A binder for this site on a bacterial EexN family lipoprotein had to satisfy two kinds of chemistry at once. The mostly helical surface mixed lysine and arginine, which favor water or acidic partners, with leucine, isoleucine and tyrosine, which favor burial, while glycines left parts of the backbone exposed.

Target sequence: MKKICTLLMSIFILSACGEDTKSSDWWLNHPKEATEKYKECKKSGEDSVNCQNVKKVAGIIGRTYGPMLEILKAESAEYDKQHGLNR

Starting minibinder, 63 residues: MVTRDEFFDLLNRFFVRVYDKGLSEDEAEEIADEYYAAFLTAENNGDPSAEFYYDELKEFVEQ

Structure prediction before any mutation:
Amino acid sequence: MKKICTLLMSIFILSACGEDTKSSDWWLNHPKEATEKYKECKKSGEDSVNCQNVKKVAGIIGRTYGPMLEILKAESAEYDKQHGLNR
Amino acid sequence: MVTRDEFFDLLNRFFVRVYDKGLSEDEAEEIADEYYAAFLTAENNGDPSAEFYYDELKEFVEQ
């Protein structure tokens, strides 16, 4: 049945109720949330299932969602600069 | 060796550049899924072929 956070409040609530795992499909349908999570993952170095799922589809989201595209373009331009590519 | 983060960054560059390659959204997603699955399988097994998948996609992206 449904999981209730009541028991978790007395043990390790930070680990159990902090963040639900979302599929890559969920992130595709929530581009604003995906963009914010992607930035968080890149800044923090977090290696969670959520970060793996959002990173897998960030490029797809960026094809139709401008704020994500701008982030990915900036990353691509920085990569090209560091590797001597002029794109 | 190629890390997961390096591979994800390559996939993102792939999607940024897909306009220039003339790929449809479905074609780009299929390529990304195939390379991602192949990379993870090789990484989990400690197989050096993970580097070949990275290099192969990188060559496509950087042309």

Nothing was measured: the structures and their effects on binding were a prediction model's presumably sensible estimates.

At the start, the binder's first helix supplied most of the interface. Its D5 and D9 paired with target K55 and K42, and its N12 hydrogen bonded to target Y38, with nonpolar side chains packed nearby. Helix 2 lay against target K56, I60 and R63, and helix 3 reached target Y79. Each step altered the parent sequence, meaning the best binder up to that point.

Step 1 changed R to K at position 13 and E to F at position 29, and the variant ranked worse. In the parent sequence, R13 on helix 1 rested against target S76 and Y79, and E29 on helix 2 against target I60. The variant could not be placed reliably on the target, so there were no new contacts to show which substitution mattered.

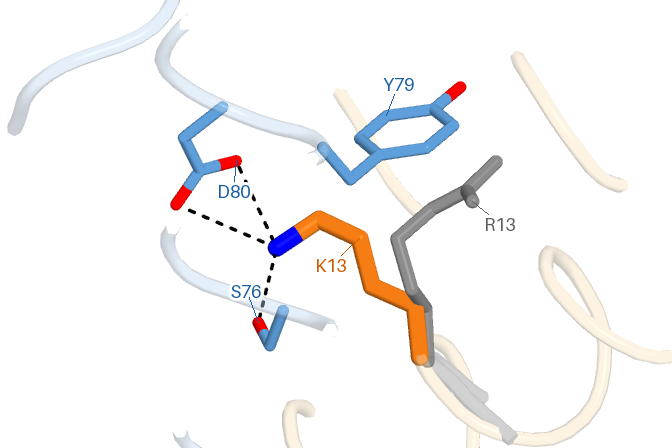
R to K at binder position 13 near target S76, Y79 and D80, with the old side chain gray, the new one orange and target residues blue. In every panel, a dashed line is a polar contact in that particular model; the text counts only contacts that most of the models share.

In step 2, D to W at position 5 and R to Q at position 17, both on helix 1, were predicted to impair binding. Binder D5 had formed a salt bridge with target K55, whereas R17 had no consistent partner. The new arrangement was uncertain, but trading a charge pair for a bulky neutral ring was a plausible cost.

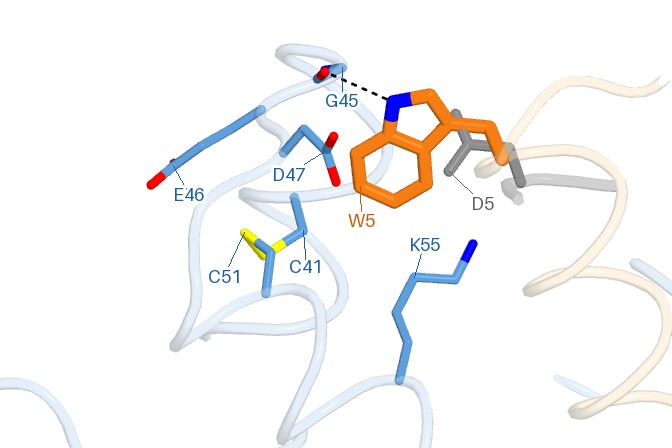
D to W at binder position 5, with target E46, D47 and K55.

Step 3, R to H at position 4 with D to Y at position 9, was expected to hurt substantially. On helix 1, binder R4 had only grazed target D47 and Q52, while D9 had paired with target K42 despite the nearby negative charge of target E75. No dependable binding geometry emerged, though tyrosine could not have kept that salt bridge.

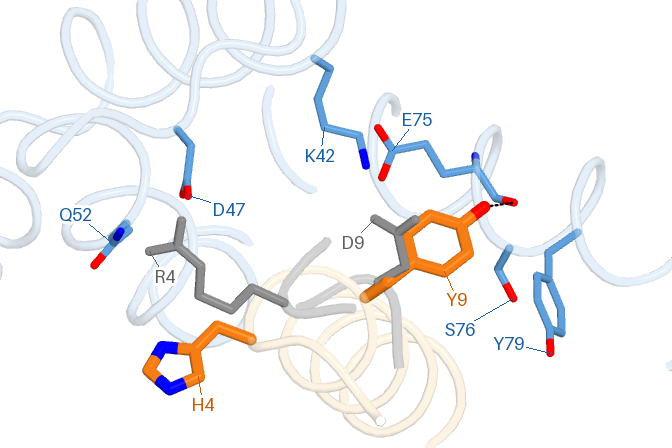
R to H at binder position 4 and D to Y at position 9, with target K42, D47, Q52 and E75.

With F to D at position 15 and Y to F at position 54, step 4 ranked worse. Binder F15 on helix 1 had covered target G59 and I60, and Y54 on helix 3 had made no lasting contact. The variant's placement was unresolved, but a carboxylate is costly to strip of water and probably suited that nonpolar patch poorly.

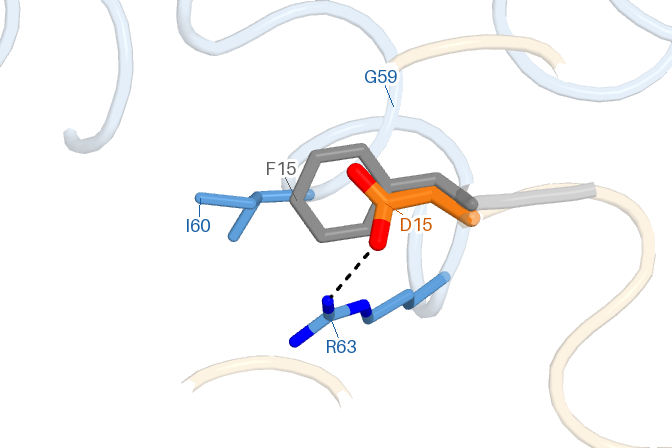
F to D at binder position 15, with target G59, I60 and R63.

Step 5 combined N to F at position 12 with R to Q at position 17 and was predicted to diminish binding sharply. Binder N12, midway along helix 1, had hydrogen bonded to target Y38 and touched target L72. Phenylalanine lacks the amide and needs more room, a possible explanation that went unchecked for want of a trustworthy complex. The starting design remained the parent sequence.

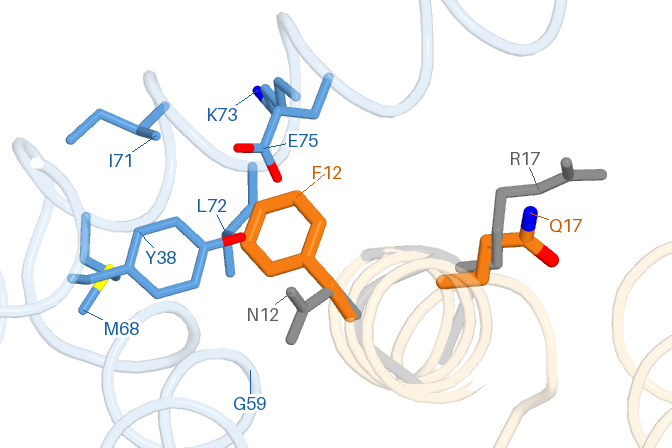
N to F at binder position 12 and R to Q at position 17, laid onto the earlier design's pose, with target Y38, G59, L72 and K73.

In step 6, E to P at position 25 and Y to V at position 36 were predicted to boost binding greatly. Both helix 2 positions kept their partners, with P25 against target R63 and V36 against target K56. The gain appeared on helix 1, where binder Y19 settled onto target G62 and hydrogen bonded to the backbone of target G59 and R63. A rigid proline near the start of helix 2 and a smaller side chain farther along may have let the binder seat more closely, although their contributions could not be separated. Both substitutions entered the parent sequence.

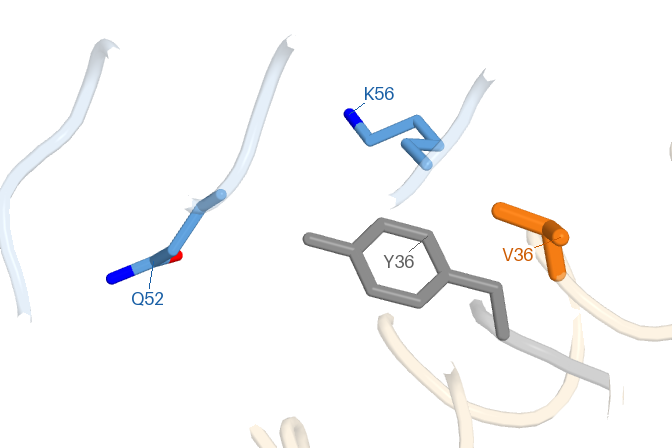
Y to V at binder position 36, with target Q52 and K56.

Step 7 introduced P to W at position 25 and E to W at position 62, and ranked far worse. Binder W25 still touched target R63, while W62 on helix 3 exchanged a hydrogen bond to target Y79 for packing against target L85. Binder Y19 lost its newly acquired contacts and met target K73 instead, suggesting that the added bulk had shifted the binder.

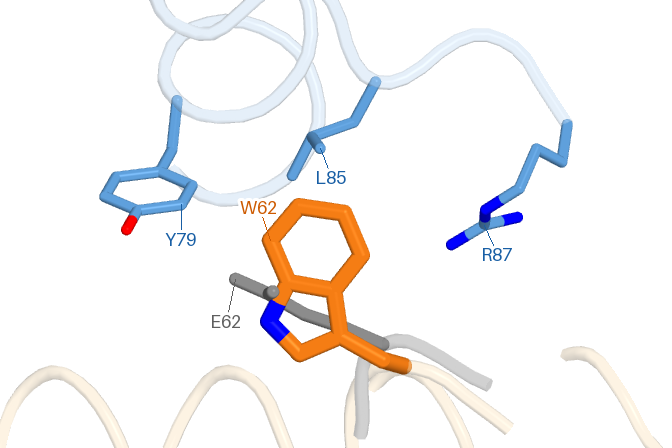
E to W at binder position 62, with target Y79, L85 and R87.

F to Y at position 15 and Q to A at position 63, in step 8, were expected to hurt badly. Binder Y15 still covered target G59 and I60, and the binder's terminal residue had no regular partner in either form. However, binder Y19 lost its packing against target G62 and L69 and its bond to the backbone of target R63. The added hydroxyl, one helical turn from Y19, may have disturbed a tight fit.

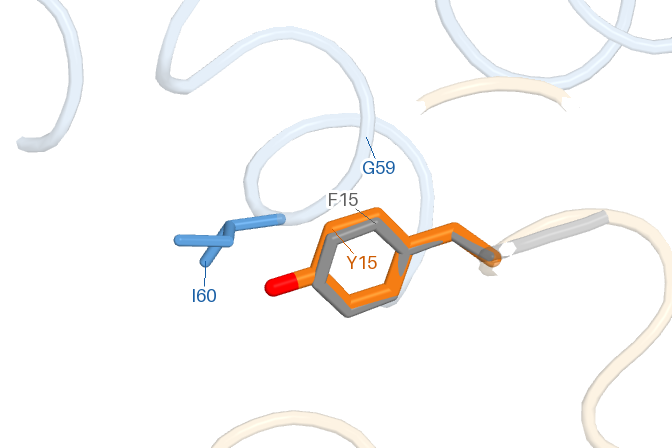
F to Y at binder position 15, with target G59 and I60.

Step 9 changed D to F at position 9 and F to I at position 60, which was predicted to impair binding. Binder F9 lay against target E75 and Y79, giving up the salt bridge to target K42, while position 60 on helix 3 stayed out of the interface. Binder R13 gained a salt bridge to target D80, but binder E62 lost its bond to target Y79. The new contacts apparently did not repay the losses.

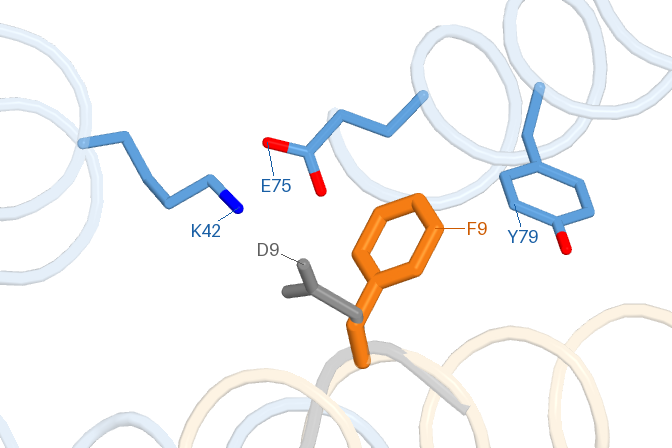
D to F at binder position 9, with target K42, E75 and Y79.

In step 10, D to E at position 20 and E to D at position 62 were predicted to improve binding. Binder D20 on helix 1 had brushed target K73, and E20 had no stable partner. The shorter D62 rested on target L85 instead of hydrogen bonding to target Y79. These contacts did not explain the gain. Both substitutions were carried into the parent sequence.

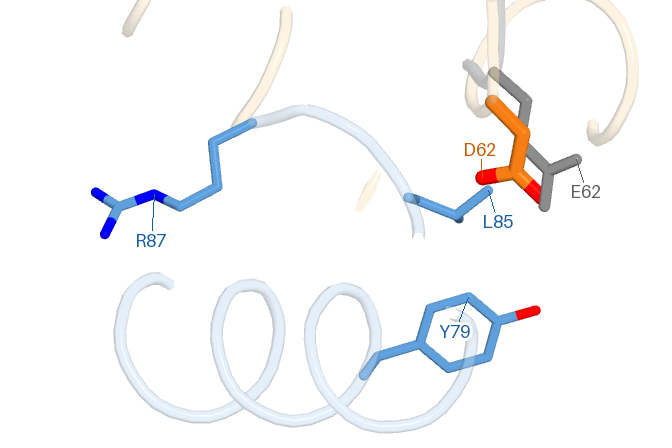
E to D at binder position 62, with target Y79, L85 and R87.

Step 11, F to Y at position 8 with R to K at position 17, left the ranking essentially unchanged. Either ring on helix 1 lay along target Q52, K55 and K56. Binder R17 had by then acquired a salt bridge to target D80 and a hydrogen bond to target S76, and lysine kept only the bridge. Among other shifts, binder N12 traded target Y38 for the backbone of target K55, so gains may have offset losses. The parent sequence was retained.

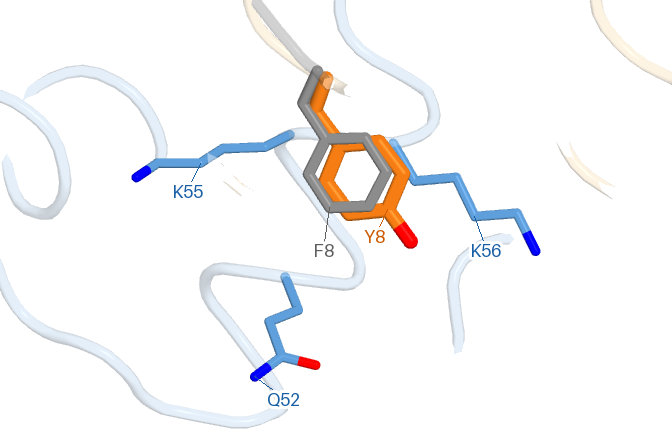
F to Y at binder position 8, with target Q52, K55 and K56.

After K to R at position 21 and P to E at position 25, the step 12 variant ranked worse. Binder E25 added a salt bridge to the existing packing against target R63. On helix 1, however, R21 brought positive charge near target R87, where K21 had made no regular contact. That repulsion, or the loss of proline's rigidity, may have outweighed the new pair.

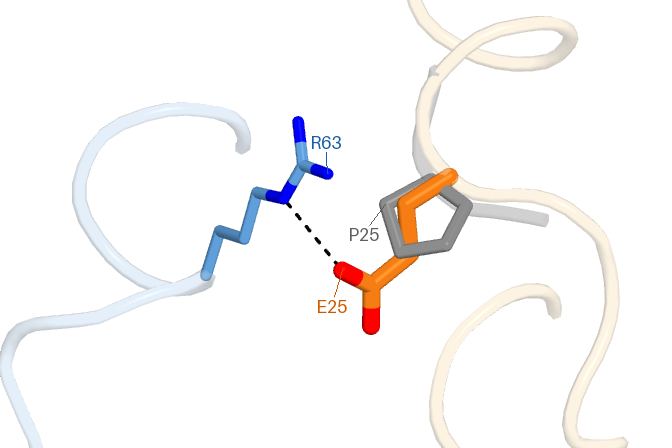
P to E at binder position 25, with target R63.

Step 13 paired F to Y at position 8 with Y to M at position 19 and was predicted to diminish binding. Binder Y8 kept the same neighbors, but M19 retained only target L69, losing the backbone hydrogen bonds and the packing against target G62 and R63. Binder P25 and D26 also let go of target R63. Since Y8 had been tolerated in step 11, removing the ring and hydroxyl at position 19 was the likelier cause.

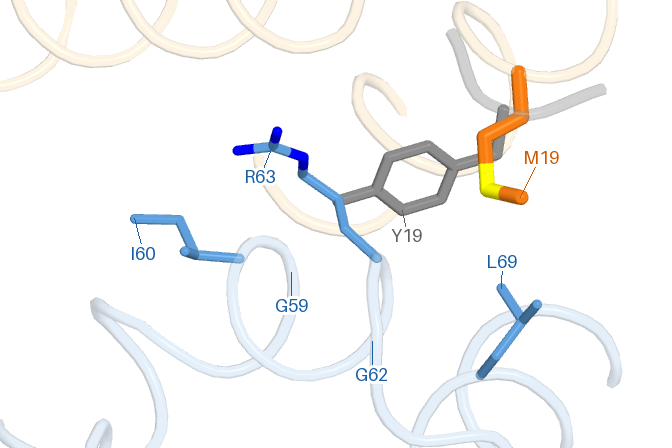
Y to M at binder position 19, with target G59, G62, R63 and L69.

In step 14, D to E at position 55 and D to E at position 62 were expected neither to help nor to hurt. Position 55 on helix 3 remained without a partner, and binder E62 regained the bond to target Y79 while still touching target L85. Binder R13 traded its bond to target Y79 for a salt bridge to target E75, and binder N12 lost target Y38. Either acid seemed acceptable at position 62, and the parent sequence stood.

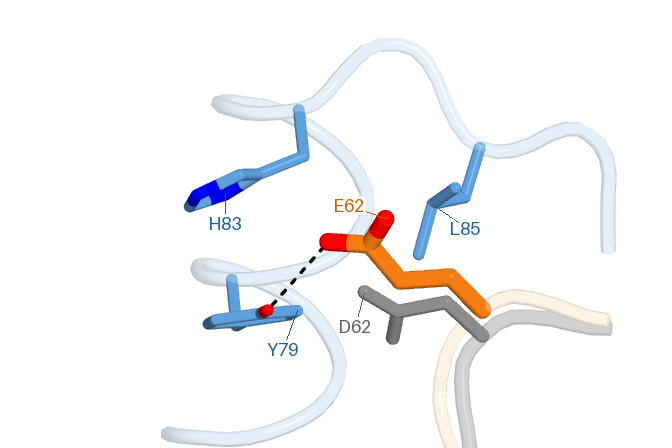
D to E at binder position 62, with target Y79, H83 and L85.

Step 15 changed R to H at position 4 and R to I at position 13, and ranked about level with the parent sequence. Binder H4 only skimmed target Q52, to which R4 had hydrogen bonded. Binder I13 kept the packing against target S76 and Y79 without arginine's bond to Y79. That packing may have sufficed, or new contacts, such as binder E20 pairing with target R87, may have compensated. Neither substitution was kept.

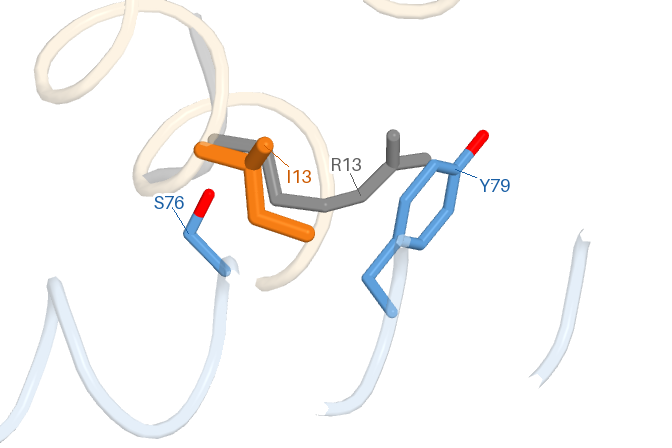
R to I at binder position 13, with target S76 and Y79.

D to E at position 9 and L to Q at position 11, in step 16, were predicted to impair binding. Binder E9 preserved the salt bridge to target K42, and Q11, like the leucine, hardly reached target K56. Binder R17 lost its bond to target S76, but step 11 had tolerated that loss, so the contacts explained little. A more flexible acid, or a polar residue unsettling the packing of helix 1, could have been responsible.

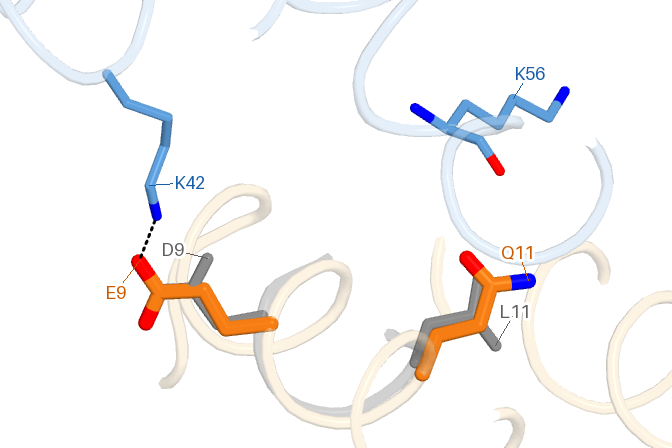
D to E at binder position 9 and L to Q at position 11, with target K42 and K56.

The best design was the one from step 10, which ranked far better than the start and had a confidently predicted interface. It carried D to E at position 20, E to P at position 25, Y to V at position 36 and E to D at position 62.

Final sequence: MVTRDEFFDLLNRFFVRVYEKGLSPDEAEEIADEYVAAFLTAENNGDPSAEFYYDELKEFVDQ

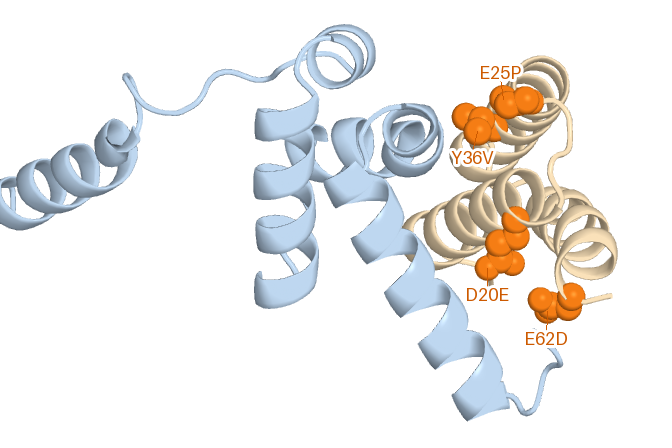
The whole final complex, with the target pale blue, the binder pale orange and side chains that differ from the start as orange spheres.

Substitutions came in pairs, so preferences at single positions remained inferences. The predictions favored an interface carried by binder helix 1, with phenylalanine at position 15 over target G59 and I60, tyrosine at 19 reaching the backbone of target G59 and R63, and a small amide at 12 near target Y38. Around these, they favored aspartates at binder positions 5 and 9 for target K55 and K42, and a positive side chain at 17 for target D80. On helix 2, the preferred combination was proline at 25 and valine at 36, with acids at 26 and 29 pairing with target R63.

The binder appeared to tolerate phenylalanine or tyrosine at position 8, arginine or isoleucine at 13, and either acid at 62. The predictions disfavored variants with aromatic rings at 5, 9, 12 or 29, tryptophans at 25 and 62, a charge or hydroxyl at 15, methionine at 19, or an arginine at 21 facing target R87.